# Designing an antibody against a Leptospira anti-sigma factor antagonist

The target is an anti-sigma factor antagonist from Leptospira, possibly a single domain of it. The binding site spans several helices and mixes polar and hydrophobic side chains.

Target sequence: MKIIVNESDLTYEGLSDFHRKITELIDKTEIDLLLDFHKISMTLDSSTIGELMKFHSLMKAKHLTLRLINVNKLTRTVFRLNKLDSILAFEDSIPS

Starting antibody Fv: VH: QVQLVQSGPEVKKPGASVKVSCKASGYTFTDYSISWVRQAPGQGLEWLGWINASSGNTNYAQKFQGRVTMTTDTSTSTASMELRSLRSDDTAVYYCARSFLLLTPSLGFFFFEPFDPWGQGTLVTVSS VL: DIQMTQSPVSLSASVGDRVTITCRASQSILSNLNWYQQKPGRAPKLLIYYVSALHTGGPSRFSGRGSETEFSLTISSLQPEDFATYYCQQTSSLPITFGQGTKLEIK

Predicted structure:
Amino acid sequence: MKIIVNESDLTYEGLSDFHRKITELIDKTEIDLLLDFHKISMTLDSSTIGELMKFHSLMKAKHLTLRLINVNKLTRTVFRLNKLDSILAFEDSIPS
Amino acid sequence: QVQLVQSGPEVKKPGASVKVSCKASGYTFTDYSISWVRQAPGQGLEWLGWINASSGNTNYAQKFQGRVTMTTDTSTSTASMELRSLRSDDTAVYYCARSFLLLTPSLGFFFFEPFDPWGQGTLVTVSS
Amino acid sequence: DIQMTQSPVSLSASVGDRVTITCRASQSILSNLNWYQQKPGRAPKLLIYYVSALHTGGPSRFSGRGSETEFSLTISSLQPEDFATYYCQQTSSLPITFGQGTKLEIK
Repeated sequence: MKIIVNESDLTYEGLSDFHRKITELIDKTEIDLLLDFHKISMTLDSSTIGELMKFHSLMKAKHLTLRLINVNKLTRTVFRLNKLDSILAFEDSIPS
Repeated sequence: QVQLVQSGPEVKKPGASVKVSCKASGYTFTDYSISWVRQAPGQGLEWLGWINASSGNTNYAQKFQGRVTMTTDTSTSTASMELRSLRSDDTAVYYCARSFLLLTPSLGFFFFEPFDPWGQGTLVTVSS
Repeated sequence: DIQMTQSPVSLSASVGDRVTITCRASQSILSNLNWYQQKPGRAPKLLIYYVSALHTGGPSRFSGRGSETEFSLTISSLQPEDFATYYCQQTSSLPITFGQGTKLEIK
């Protein structure tokens, strides 16, 4: 199941709705969830990283994987420096 | 199955110290943290602090700073909490609970998972 | 420190009733809100985490909602085994803090 992330989802005003939207999808899903960041050009902030960690924990509890695709180079570098890439699953694009 | 088993009840006099142990099984002990929480009779839950099982790093609630020491022994998968200079209002059931804390060194970011599971509790009674 | 205030402090209800318990944070905790159930003489047990996620094996009659500073736990049809004390917990910042608890008694 693939969800495209919009910049409006990651604003202070949007983050609560994003949490609710994604956690509802996680509750219902029987397959891995892919979050697609191709529209996100800026580095993710700590509030967004916190939400990704919650989504990861919820997916792991169901023996499923949260997968992050099209994450920009700066964000991947920040994640690597903070060892988040050993917890969160980063992928390039999915072959069609 | 994930399990935390605590040491037995303790009776102490004011001014003494108590050490409560918490033995973990069913998971990789060093991947998690242990939090300590107490509950006075008929009262709510009070967090004392936590310890990272691999690094030994701690964070204590300000109220207990200077009176509490938390340690781990990774060879036995055991966490311990020592409370010193006991007073009668330290009478409580003391719980250990598995928690997870992620720190990001350059961001100062904290991520906690909820406490699951909890130990069975250890009654500590402080009376003269 | 973030203060967590629960209401009501205690509540009596009948089997089959719909019950709602509320929890207020003194500042925004985003979605960092968990609920625990504690039966007399027992350790607390994780019930709901991150506002609304039911812990594995928990009864579906339990649900949570809220965000930022206002949260609630609802039991849709109260069962005899649901009499307990319920605690909310924030994990947004240190020190970790709990609500004062809500004691639910079955009539």

Binder residues are marked HC (heavy chain) or LC (light chain) and numbered sequentially along each chain; unmarked residues belong to the target. All structures and outcomes here are model predictions, with no experimental testing behind them. Each variant is built from and compared with the reference, the best design so far.

## CDR-H3 and the light-chain loops

Q: What does HC L102Y + HC F111I + LC S52N do?

A: The modelled interaction gets weaker. In the reference, HC L102 in CDR-H3 rests on L84, HC F111 lies against M53 and K54, and LC S52 grazes T23. The variant cannot be placed reliably, so the cause is unclear.

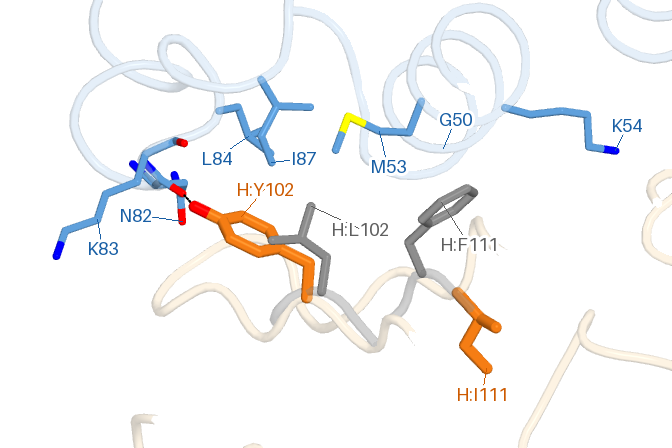
HC L102Y and HC F111I near M53, K54 and L84, with old side chains gray, new ones orange and target residues blue. These views use one predicted model apiece and draw its polar contacts as dashes; the text goes by what most predictions agree on, which may be fewer bonds.

Q: How does HC Y32D + HC L102G + LC N32R fare?

A: The modelled interaction is much weaker, with no dependable pose. Glycine removes the side chain covering L84, and arginine puts a positive charge where LC N32 hydrogen-bonds to the positive K54. Either could hurt. HC Y32, in CDR-H1, has no stable contact to lose.

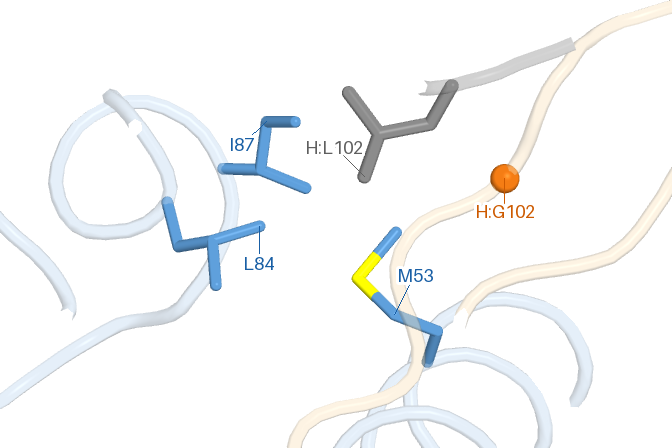
HC L102G, overlaid on the reference pose, near M53, L84 and I87.

Q: What happens with LC S52L?

A: The modelled interaction gets stronger, and this becomes the reference. Serine at this CDR-L2 position only brushes T23, whereas leucine packs against R20 and T23. Its larger side chain probably covers the nonpolar parts of these polar residues.

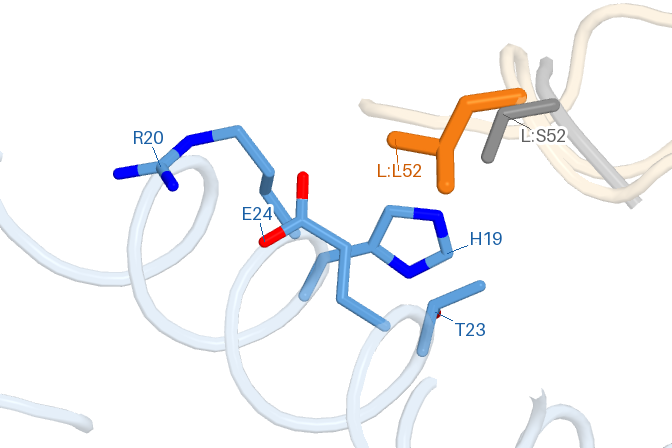
LC S52L beside H19, R20, T23 and E24.

Q: What follows from HC L102F + HC F109Y + LC S31G?

A: The modelled interaction weakens sharply, and the pose is uncertain. In the current reference, HC L102 meets I87 and HC F109 sits on I49, G50 and M53, where larger side chains may not fit. Glycine also removes the CDR-L1 hydroxyl at LC S31, which hydrogen-bonds to H19, E51 and K54.

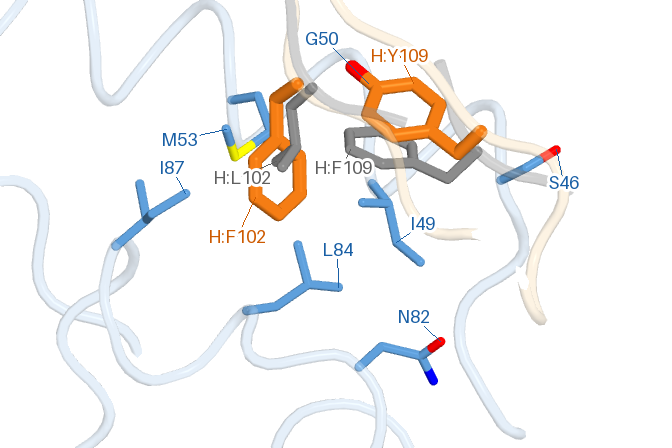
HC F109Y and HC L102F near I49, M53 and I87.

## Around S57 and L58

Q: What is the effect of HC E113Q + LC Y49L?

A: A much weaker modelled interaction results. HC E113 hydrogen-bonds to S57 in the reference, and the framework residue LC Y49 leans on L58. The mutations remove a charge and an aromatic ring, but without a trustworthy pose neither can be singled out.

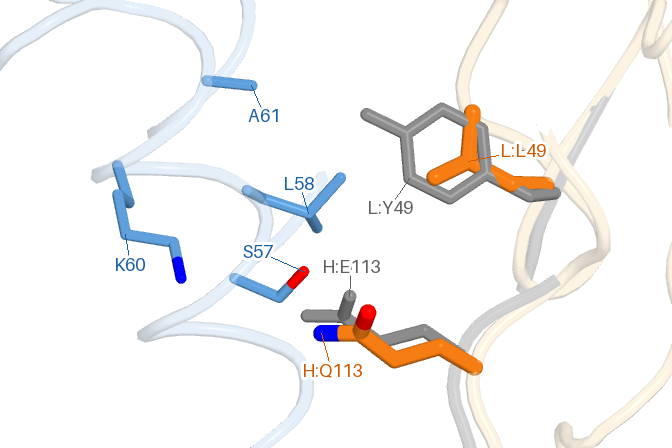
HC E113Q and LC Y49L, overlaid on the reference pose, near S57 and L58.

## Around H19, K54 and N82

Q: What does HC F111Y + LC S31T change?

A: The modelled interaction strengthens, and both mutations are carried forward. HC Y111 keeps its ring against M53 and K54. LC T31 still touches H19 and hydrogen-bonds to E51 and K54, although its hydrogen bond to H19 disappears, as does that between HC E113 and S57. These contacts do not explain the gain.

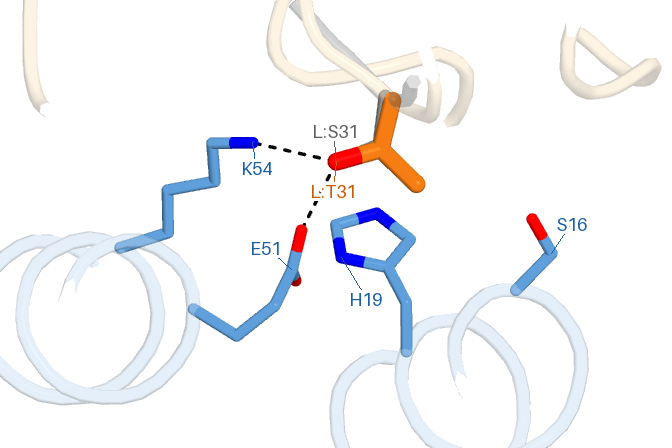
LC S31T among S16, H19, E51 and K54.

Q: How does HC T104L + HC F110W + HC Y111L compare?

A: The modelled interaction is weaker. HC L104 keeps N82 and adds L84, position HC 110 has no lasting contact before or after, and HC L111 still meets M53 and K54. A flat ring may cover those long side chains better than leucine, though that mutation is not isolated.

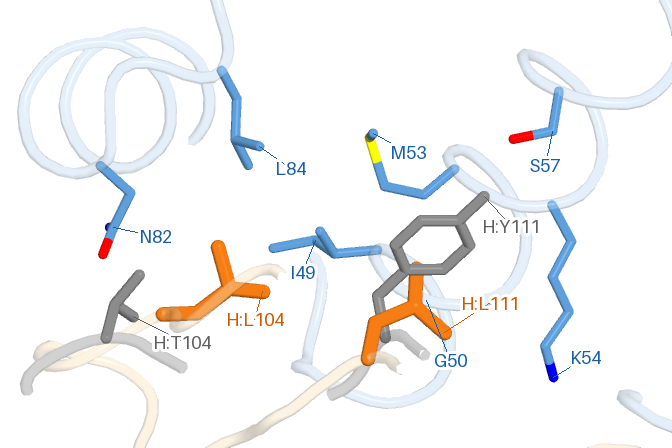
HC Y111L and HC T104L near M53, K54, N82 and L84.

Q: What about HC Y111L + LC T31H + LC A53T?

A: The modelled interaction gets far weaker, leaving no reliable pose. The ring over M53 and K54 goes, and histidine may be too bulky for the spot where LC T31 bonds to E51 and K54. LC A53 only skims T23 and L58 in the reference.

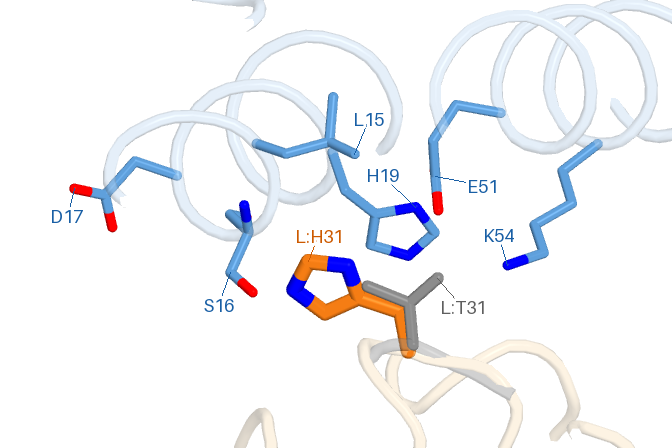
LC T31H, overlaid on the reference pose, near H19, E51 and K54.

Q: What comes of HC F110Y + LC L30I + LC Y50D?

A: The modelled interaction weakens greatly, and the binder's placement is uncertain. HC F110 and LC L30 have little target contact in the reference. LC Y50 makes a backbone hydrogen bond with H19 and packs against K54 and L58, so trading its ring for a short, charged aspartate is the likeliest cause.

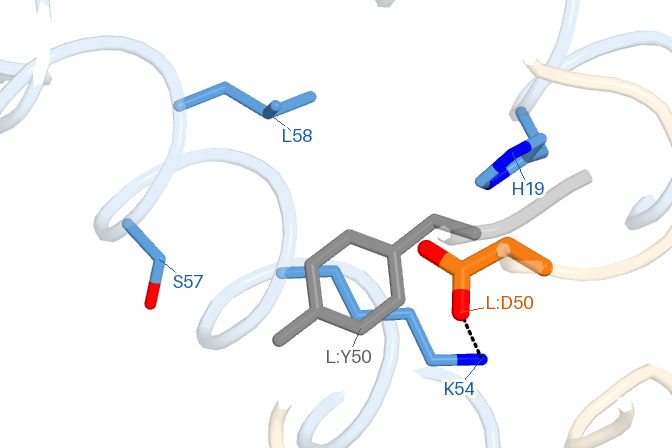
LC Y50D near H19, K54, S57 and L58.

Q: What does HC S33A + HC T104N do?

A: It makes the modelled interaction weaker. Position HC 33, in CDR-H1, has no steady contact in either form, and asparagine at HC 104 touches N82 just as threonine does. The contacts offer no explanation.

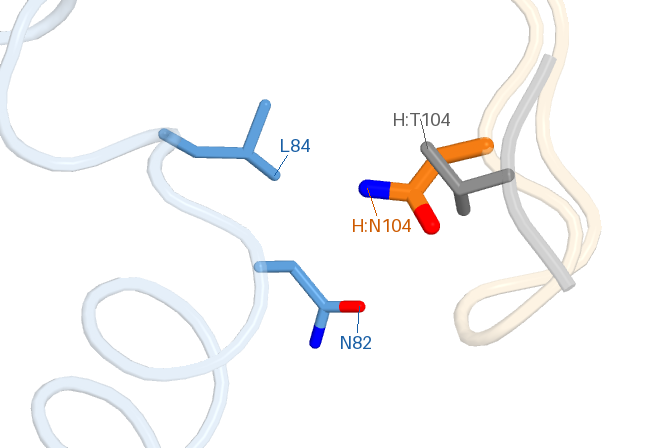
HC T104N beside N82 and L84.

Q: What happens with HC S106Q + HC Y111D + LC Y49V?

A: The modelled interaction gets weaker. HC Q106 packs on N82 and hydrogen-bonds to it through the backbone, but HC D111 hardly reaches M53 and K54, and LC V49 hardly reaches L58. Losing both rings probably outweighs new contacts from LC A53 to L58 and LC E68 to Y12.

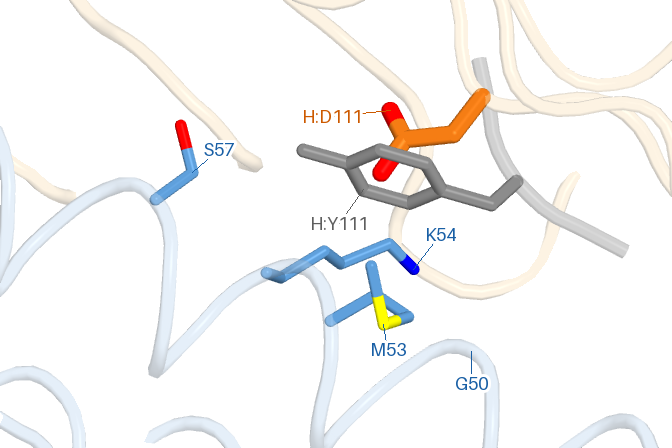
HC Y111D near G50, M53, K54 and S57.

## CDR-L2 and neighbouring loops

Q: How does HC S106E + HC L107I + LC Y50W fare?

A: The modelled interaction becomes much stronger, giving a new reference. LC W50 keeps the backbone bond with H19 and covers S57 as well as K54 and L58, while LC L52 now reaches E24. HC E106 loses serine's hydrogen bond to N82, and HC I107 loosens leucine's packing on I49, V78 and N82. The broader tryptophan ring therefore seems the likeliest source of the gain.

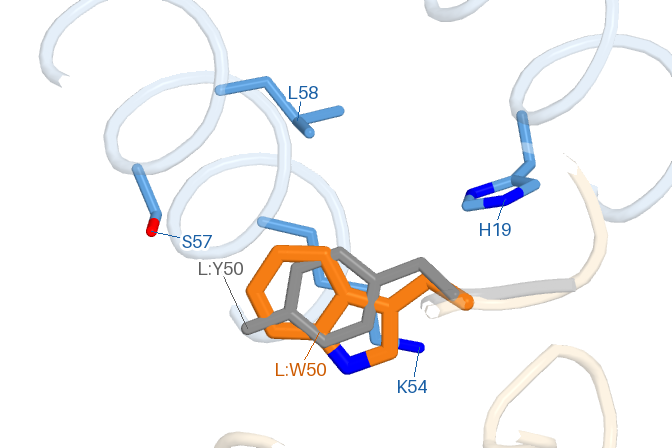
LC Y50W against H19, K54, S57 and L58.

Q: What is the effect of HC F109L + LC W50Y?

A: A weaker modelled interaction follows. HC L109 loses phenylalanine's packing on S46 and I49, and LC Y50 no longer covers S57. Both side chains shrink, so this variant cannot separate their effects.

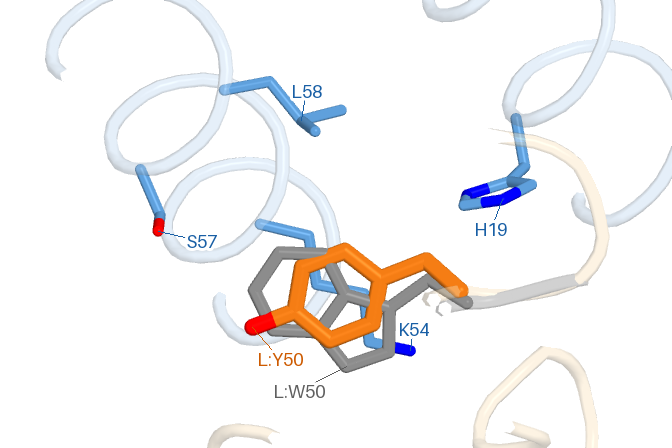
LC W50Y near H19, K54, S57 and L58.

Q: What about HC Y111F + LC T31S + LC L52S?

A: The modelled interaction is far weaker with these starting residues restored. HC F111 holds M53 and K54, and LC S31 even regains its hydrogen bond to H19. The clear loss is at LC 52, where serine gives up the packing on R20, T23 and E24, consistent with leucine's earlier benefit.

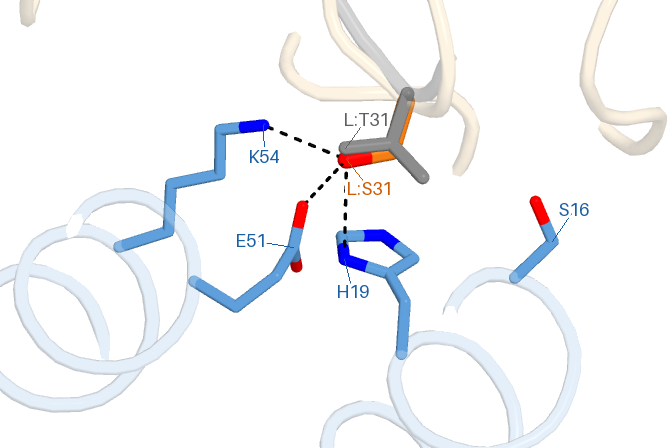
LC T31S among S16, H19, E51 and K54.

Q: What does LC W50Y do alone?

A: The modelled interaction gets much weaker. Tyrosine retains H19, K54 and L58 but misses S57, and LC L52 loses E24; new packing of HC I107 on V78 does not compensate. This isolates the value of tryptophan. It also suggests that HC F109L adds little harm, since the variant combining the two falls less.

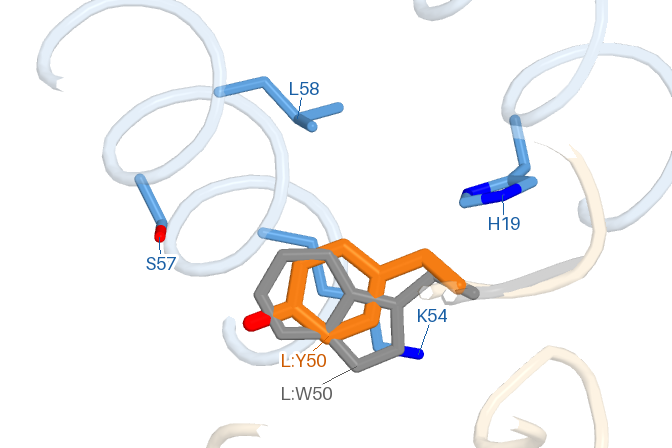
LC W50Y beside H19, K54, S57 and L58.

## Around S46 and Y12

Q: What follows from HC I107L + HC F112Q + LC L30R?

A: The modelled interaction gets stronger, and all three mutations are kept. HC L107 packs on S46, I49 and N82, where isoleucine makes only glancing contact. LC R30 lies against Y12, perhaps pairing its positive charge with the ring, whereas leucine just brushes S16 and S47. Position HC 112 has no steady contact either way.

CDR-H3 contacts also shift: HC L102 gains M53, HC E106 gains N82 and HC F110 gains S46, while HC F109 leaves S46 and I49. No single mutation can take the credit.

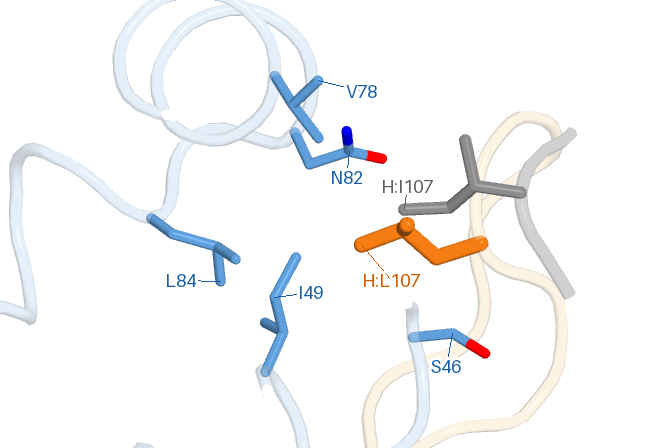
HC I107L near S46, I49, V78, N82 and L84.

## What the target wants from a binder

This last variant is the best overall, with a confidently modelled interface and much stronger predicted binding than the start. It carries HC S106E + HC F111Y + HC F112Q + LC L30R + LC S31T + LC Y50W + LC S52L.

Final design: VH: QVQLVQSGPEVKKPGASVKVSCKASGYTFTDYSISWVRQAPGQGLEWLGWINASSGNTNYAQKFQGRVTMTTDTSTSTASMELRSLRSDDTAVYYCARSFLLLTPELGFFYQEPFDPWGQGTLVTVSS VL: DIQMTQSPVSLSASVGDRVTITCRASQSIRTNLNWYQQKPGRAPKLLIYWVLALHTGGPSRFSGRGSETEFSLTISSLQPEDFATYYCQQTSSLPITFGQGTKLEIK

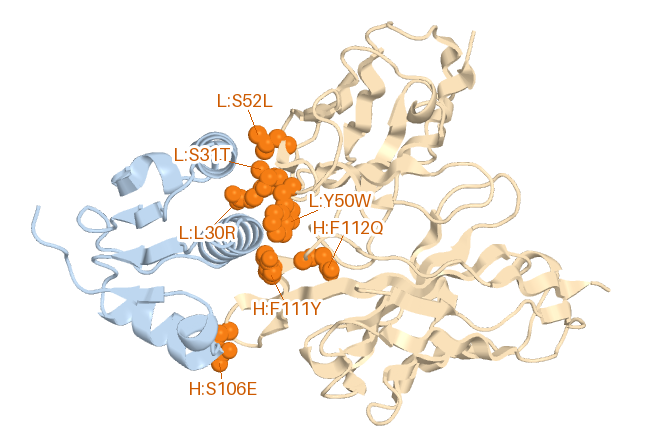
The final complex, with the target pale blue, the binder pale orange and side chains that differ from the start as orange spheres.

The predictions most clearly favor tryptophan at LC 50, spanning K54, S57 and L58, and leucine at LC 52, covering R20, T23 and E24. Each is supported by a single mutation.

On less direct evidence, they favor aromatic rings at HC 111 over M53 and K54 and at LC 49 over L58. Small polar side chains suit LC 31 and LC 32, which hydrogen-bond to K54, with LC T31 also reaching E51. Hydrophobic HC L102, HC L107 and HC F110 cover the patch formed by I49, M53 and L84, while HC T104 bonds to N82 and LC R30 meets Y12.

The predictions argue against shrinking those rings, replacing them with aspartate, or putting large side chains at LC 31 or LC 32, though most such mutations appear only in combination. Overall, they reward broad, close packing across the helices, even when a hydrogen bond is lost along the way.